Engineer: The target is a putative toxin-antitoxin system toxin component of the PIN family, from Actinomycetes.

Target sequence: MRRVLVDTNVVVSALIFPGSRPARALWTVIETERLVLTQWILDELRDVVGRKWPDRLSALDLFLGTVGYELLDAGSPGVEVRDVDDQRILDAAISGNVDVIVTGDKDFFALEIDRPLILTARDYLDSVAHQ

Starting binder: PSLAAKVAAFIALSAQFVKDRLKNPEEFEDDEYDKDSPDAKNKEKQLQRVLEFHREFIEKYLN

In silico complex, binder last:
Amino acid sequence: MRRVLVDTNVVVSALIFPGSRPARALWTVIETERLVLTQWILDELRDVVGRKWPDRLSALDLFLGTVGYELLDAGSPGVEVRDVDDQRILDAAISGNVDVIVTGDKDFFALEIDRPLILTARDYLDSVAHQ
Amino acid sequence: PSLAAKVAAFIALSAQFVKDRLKNPEEFEDDEYDKDSPDAKNKEKQLQRVLEFHREFIEKYLN
């Protein structure tokens, strides 16, 4: 069972657009993998939802508490990326031996690293469809 | 938590966001949505996709 980190924008897109590739990817991770989040991702989720839909924060908390996730510790500095928030996610994923990052952020795809495997929601779904 | 509880929580939360999206579609455009969908702004087709997706979950996980 792989440890799969899903970034904030994928989770938000999954909730806003059910039936989208982000939604199918998130649910596939919940069903068949081990969902991994960082505190930065949790904080960002609550910030995005709280600004646009403040009365839905308790529903978000219930969803996350019900599906469950592994909370990943902050990592040590390593491979450099342009965005500080992306840097925090990458550092945690490398230090924590995460297997896969599912993201749409272009900054991650420029990296020349073998692990974690960095996939879009579309590429992640394609990869598990041949299992 | 059981798989049925996880499915129910996801459907309930997603239904709330979809309700708001369909009321105010200009506020919820997302470039990461399935761009291969020609009907991204068609309210009736978007509702049909949501219902089909939720029905698929119900049939797969709640039978």
């Amino acid at each position: 069972m792989r440890r799969v980190l899903v970034d904030t924008n994928v989770v938000v897109s999954a909730l806003i657009f059910p039936g989208s590739r982000p939604a199918r990817a998130l649910w596939t991770v919940i069903e068949t993998e081990r969902l991994v989040l960082t505190q930065w991702i949790l904080d960002e989720l609550r910030d995005v939802v709280g600004r646009k839909w403040p009365d839905r924060l308790s529903a978000l908390d219930l969803f996350l508490g019900t599906v469950g996730y592994e909370l990943l510790d902050a990592g040590s500095p390593g491979v450099e990326v342009r965005d500080v928030d992306d840097q925090r996610i990458l550092d945690a994923a490398i230090s924590g031996n995460v297997d896969v990052i599912v993201t749409g952020d272009k900054d991650f795809f420029a990296l020349e690293i073998d692990r974690p495997l960095i996939l879009t929601a579309r590429d992640y779904l394609d990869s598990v469809a041949h299992q | 938590p059981s798989l049925a509880a996880k499915v129910a929580a996801f459907i309930a939360l997603s239904a709330q966001f979809v309700k708001d999206r369909l009321k105010n579609p200009e506020e919820f455009e997302d470039d990461e949505y399935d761009k291969d969908s020609p009907d991204a702004k068609n309210k009736e087709k978007q509702l049909q996709r949501v219902l089909e997706f939720h029905r698929e979950f119900i049939e797969k996980y709640l039978n």

Analyst: Each effect reflects how a structure prediction model rates the interface, so structures and outcomes alike are computed, not measured.

Engineer: What does A9V do in the binder's first helix?

Analyst: Predicted affinity is about the same. The starting binder has no reliable placement on the target. The valine lies against target L62, F63 and T66, but without clear benefit, so the start remains the parent.

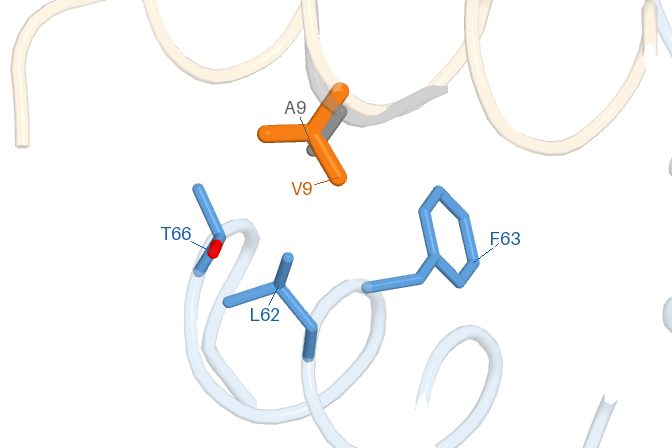
A9V beside target L62, F63 and T66, with the old side chain gray, the new one orange and target residues blue. Throughout, dashed lines are the polar contacts of just the one model drawn; the description keeps to bonds found in a majority of the models.

Engineer: And F57W, in the third helix?

Analyst: Computed binding hardly moves, and the parent stays. The binder's placement is uncertain with either ring, so there are no contacts to interpret.

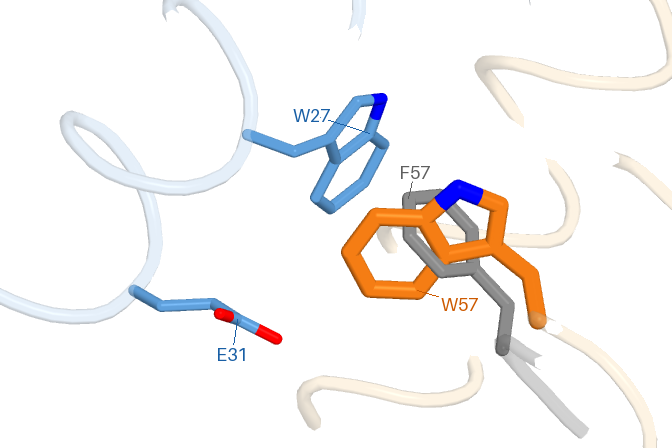
F57W with target W27 and E31.

Engineer: What about D30N, in the loop after the second helix?

Analyst: Predicted affinity holds level. The mutation removes a negative charge, but the asparagine finds no lasting partner on the target and is not kept.

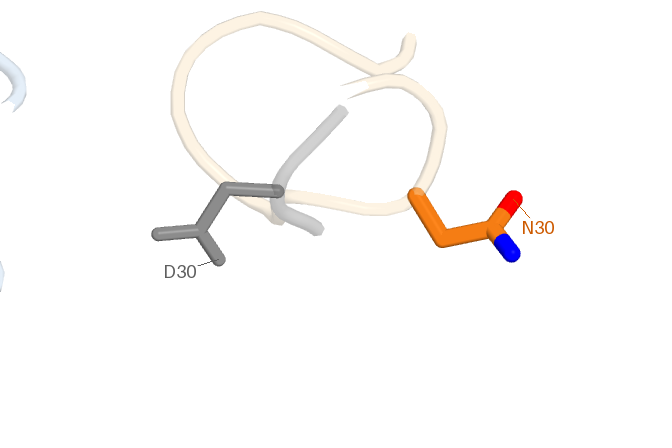
D30N, with the old binder laid onto the new pose and no target residue near enough to draw.

Engineer: How does E27L fare, in the second helix?

Analyst: Predicted affinity rises, and this mutant becomes the parent. The leucine only grazes target K52 and W53. A nonpolar side chain may suit the tryptophan's surroundings better than glutamate, or help the binder settle into place, but such light contact explains little.

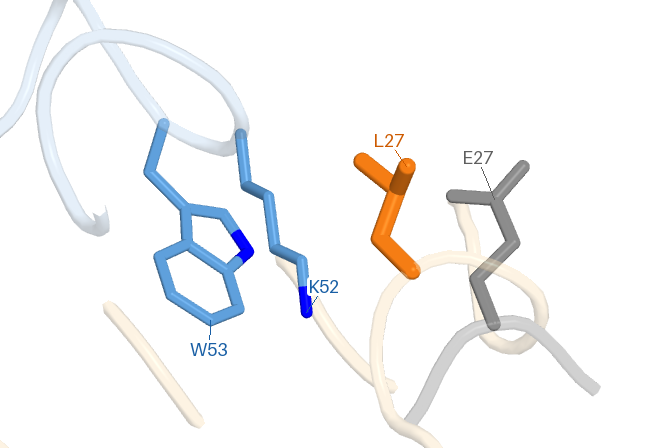
E27L with target K52 and W53.

Engineer: What happens with A9H+F28Y+Y61M, one mutation in each helix?

Analyst: Computed binding goes down sharply, so all are dropped. In the parent, A9 sits against target F63 and T66, F28 against target I16 and W53, and Y61 touches and hydrogen-bonds to target W27 and E31. The mutant cannot be placed reliably. Crowding by histidine, a buried tyrosine hydroxyl or the loss of the Y61 hydrogen bonds could each be responsible.

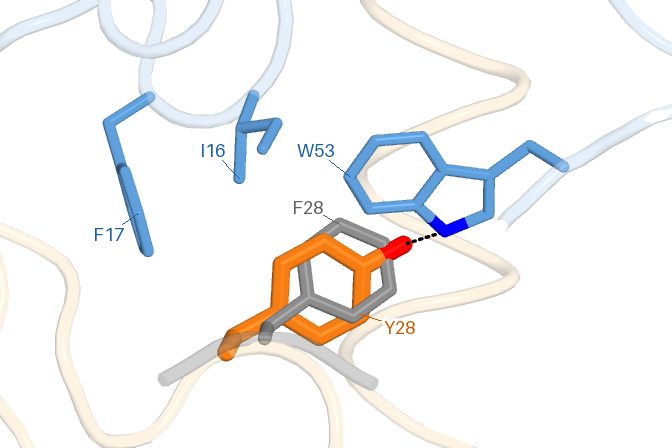
F28Y with target I16, F17 and W53.

Engineer: And F17S+V18I+F28K, across the first two helices?

Analyst: There is a large fall in predicted affinity, and the parent stands. Binder F17 normally meets target L15, I16, W53 and R56, binder V18 meets target P18, and binder F28 also covers target I16 and W53. The mutant has no dependable binding position. Replacing both rings with polar side chains probably dismantles a hydrophobic cluster, though no mutation is isolated.

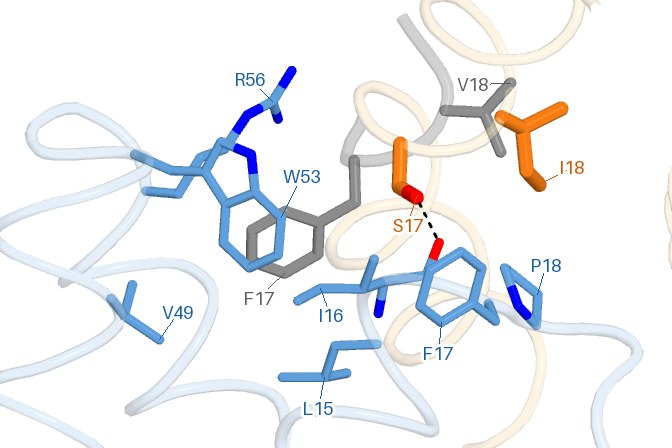
F17S+V18I with target residues including L15, I16, P18, W53 and R56.

Engineer: What does D31Y do in the loop?

Analyst: Computed binding goes up, making this the parent. The aspartate has no consistent partner, whereas tyrosine rests against target V12, I16, F17 and K52, a largely nonpolar patch that plausibly suits a ring. Other contacts appear too: binder F10 reaches target A23, binder D30 forms a salt bridge with target K52, and binder D34 hydrogen-bonds to the backbone of target R21.

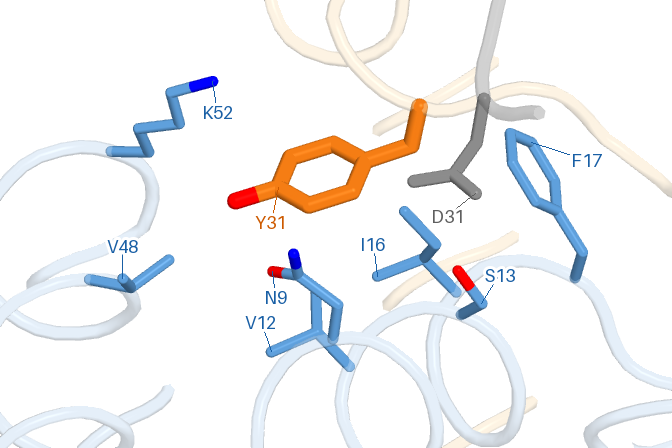
D31Y with target residues including V12, I16, F17 and K52.

Engineer: How about F53Y, in the third helix?

Analyst: Predicted affinity falls, so phenylalanine stays. Its ring spans target P18, G19, A23 and R24, while tyrosine keeps only P18 and G19. Binder F10 also loses target A23, and binder E56 loses its salt bridge to target R24. The added hydroxyl seems to push the ring out of a close fit.

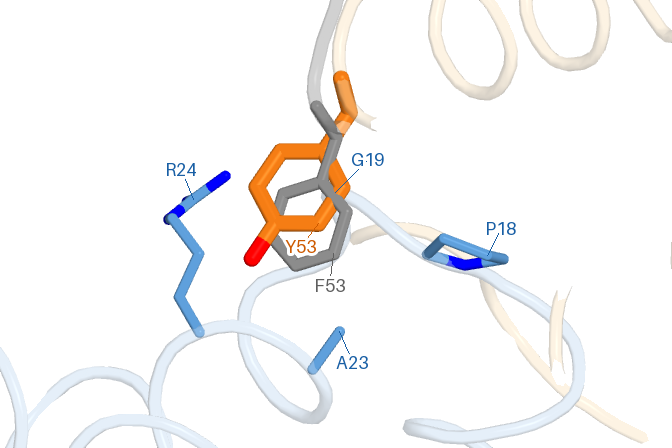
F53Y with target P18, G19, A23 and R24.

Engineer: And L3I, near the start of the first helix?

Analyst: Computed binding is essentially unchanged, as is the parent. Leucine touches target W27 and E31, and isoleucine only W27. This position apparently tolerates either branching pattern.

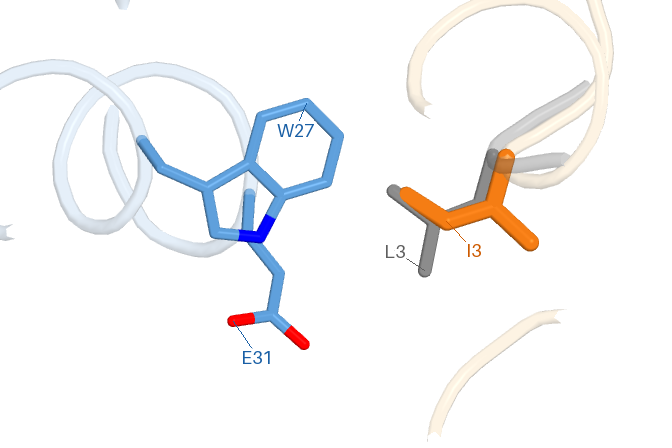
L3I with target W27 and E31.

Engineer: What comes of S14Y, farther along that helix?

Analyst: It sends computed binding down and is discarded. Serine sits against target P18. Tyrosine keeps that contact, adds target L15 and hydrogen-bonds to the backbone of target A14. However, binder F10 trades target L15 and A23 for L26 and I30, and binder A9 loses target F63. The bulky ring probably shifts the helix, costing more than its own contacts return.

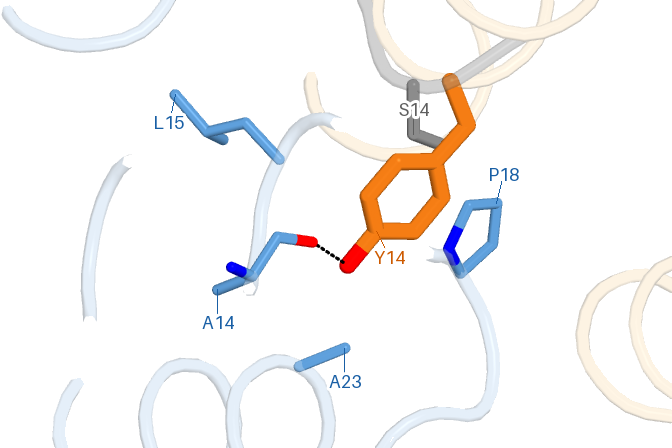
S14Y with target A14, L15, P18 and A23.

Engineer: What about V50A, in the third helix?

Analyst: Predicted affinity rises greatly, and the mutant takes over as parent. Both valine and alanine lie against target P18, so the contacts do not explain the gain. One possibility is that alanine, being smaller and more favorable in a helix, lets this segment sit more comfortably.

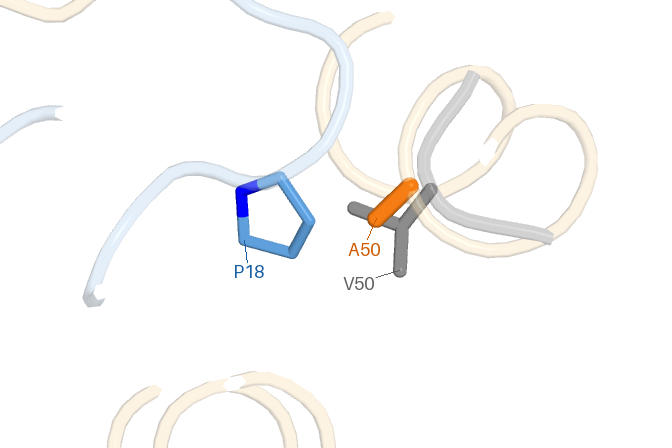
V50A with target P18.

Engineer: How does K6G+F10W+D36W do, in the first helix and the loop?

Analyst: Predicted affinity falls steeply, and none is retained. Binder K6 lies along target W27 and V67 and hydrogen-bonds to the V67 backbone, while glycine merely brushes target L62, F63 and T66. At binder position 10, tryptophan keeps target L15, W27 and F63 but swaps A23 for A14. At binder position 36, a salt bridge to target R122 gives way to a glancing contact with target R21.

The first helix appears to slide: binder L3 leaves target W27 and E31, binder A9 trades target T66 for A59 and L62, and binder S14 gains a hydrogen bond to the target L15 backbone. The blame cannot be divided among the mutations.

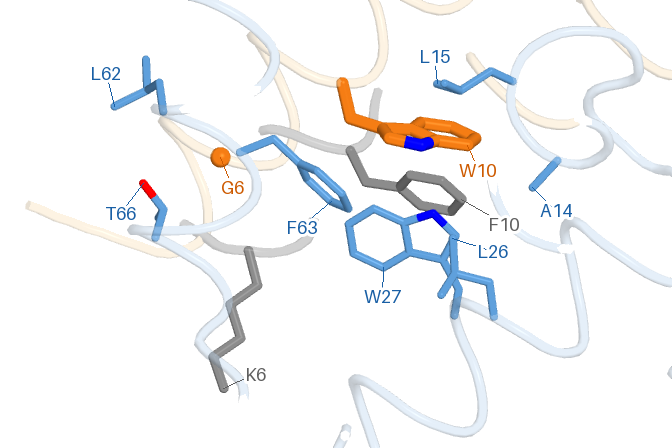
K6G+F10W with target residues including A14, L15, W27, F63 and T66.

Engineer: And F57L, in the third helix?

Analyst: Computed binding stays about level, so the parent keeps F57. Either side chain rests on target W27. Binder K60 gains a salt bridge to target E31, perhaps offsetting the contacts that binder L3, F10 and D34 lose with target W27, A23 and S20, respectively.

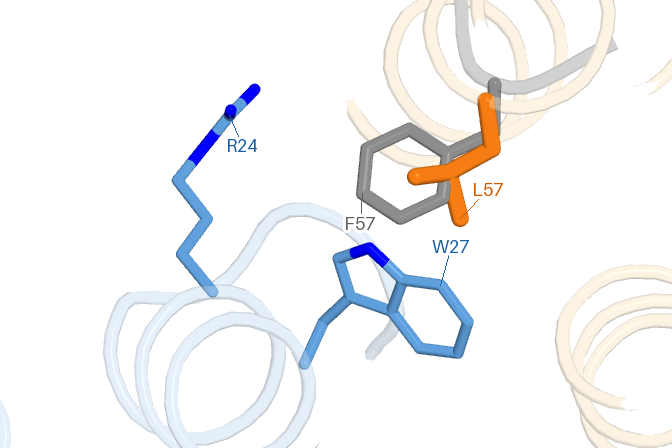
F57L with target R24 and W27.

Engineer: What does L3I+V7A+Y31F do, in the first helix and the loop?

Analyst: Computed binding goes up, and all three pass into the parent. Binder position 3 still touches target W27 and E31, and position 7 still touches W27. Binder F31 keeps the tyrosine's contacts with target V12, I16, F17 and K52 and adds V48 and W53, while binder K6 gains target I30. Without its hydroxyl, the ring may sink further into the nonpolar patch. L3I alone is neutral in an earlier parent, which points toward V7A or Y31F but does not separate them.

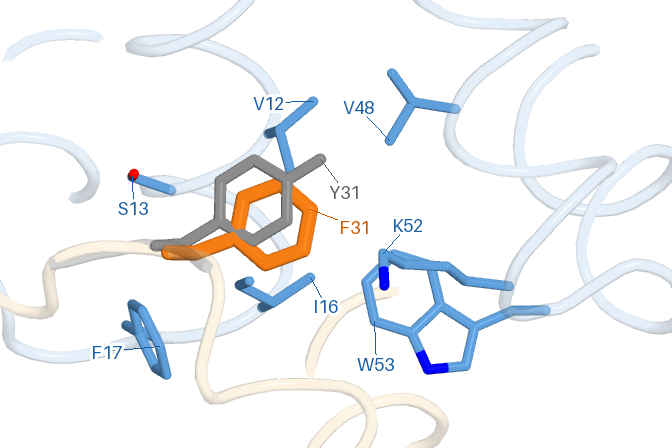
Y31F with target residues including V12, I16, F17, V48, K52 and W53.

Engineer: How about A7T+D34E+E56D, in the first helix, loop and third helix?

Analyst: With these, predicted affinity falls, and the parent is kept. Threonine still touches target W27. Glutamate preserves the salt bridge and backbone hydrogen bond to target R21, while exchanging target P22 for S20. The shorter aspartate at binder position 56 loses the salt bridge to target R24, and binder K6 loses target I30. The broken bridge is a plausible cause, though the other mutations may contribute.

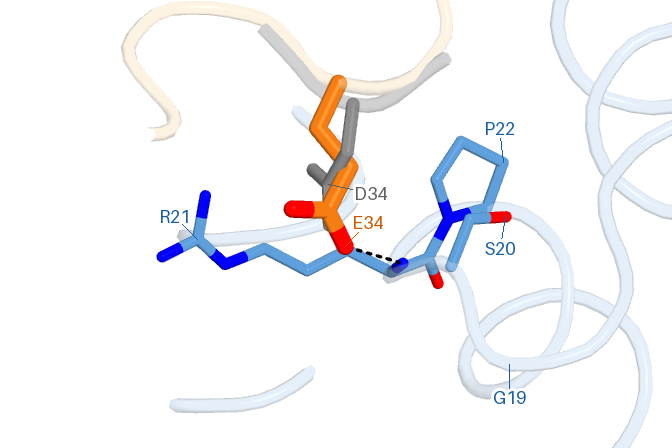
D34E with target G19, S20, R21 and P22.

Engineer: And K35A, in the loop?

Analyst: No real change shows in predicted affinity, so lysine stays. Alanine removes a positive charge near target K106 and makes no stable contact itself. Binder E32 also loses its backbone hydrogen bond to target S13, which may cancel any relief from repulsion.

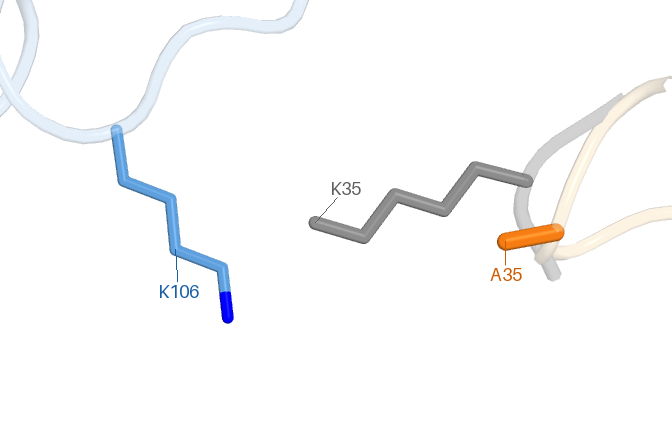
K35A with target K106.

Engineer: What happens with R49V, in the third helix?

Analyst: Computed binding is much the same, and the mutation is left out. Arginine skims target P18 and G19, whereas valine sits more firmly on G19. Meanwhile, binder F28 loses target F17 and binder E32 loses its backbone hydrogen bond to target S13, possibly an even trade.

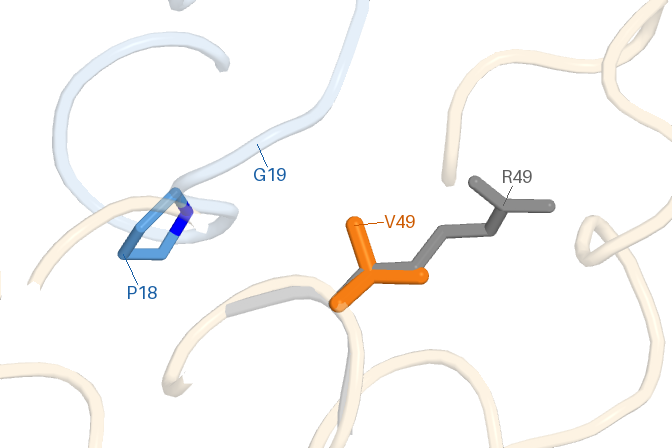
R49V with target P18 and G19.

Engineer: Which design comes out best overall?

Analyst: The one carrying L3I+V7A+E27L+D31F+V50A relative to the start. Its predicted affinity is far higher, and its interface is modelled with confidence.

Final binder: PSIAAKAAAFIALSAQFVKDRLKNPELFEDFEYDKDSPDAKNKEKQLQRALEFHREFIEKYLN

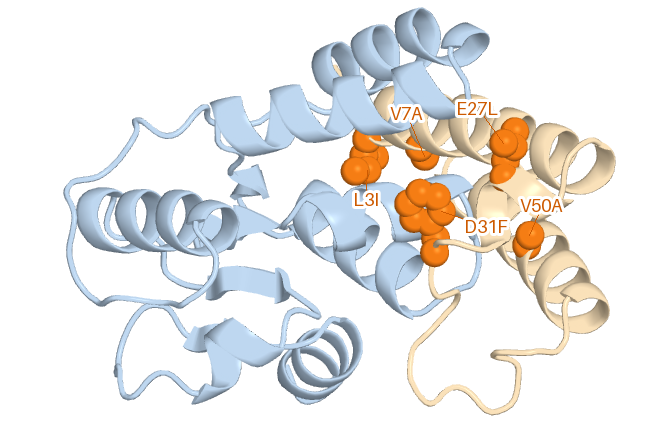
The whole final complex, with the target pale blue, the binder pale orange and side chains that differ from the start as orange spheres.

Engineer: So what does this target want from a binder?

Analyst: The predictions favor hydrophobic rings over its nonpolar patches. Binder F17, F28 and F31 gather around target I16 and W53, with leucine preferred to glutamate at nearby binder position 27. Binder F10 meets target L15, A23, W27 and F63, and binder F53 covers target P18, G19, A23 and R24.

They also favor small side chains facing target P18, namely serine at binder position 14 and alanine at 50. Alanine fits at binder positions 7 and 9 too, though the evidence for needing it is weaker.

Around this core, the modelled interface pairs binder D20, D30, D34 and E56 with target R56, K52, R21 and R24, respectively, while binder K6 and Y61 supply hydrogen bonds. Their individual worth is not established.

The predictions argue against bulk beside target P18 and a hydroxyl on binder F53. From combined mutants, they also caution against polar replacements for binder F17 and F28, and against shortening binder E56. A new contact is not enough if it displaces its neighbors.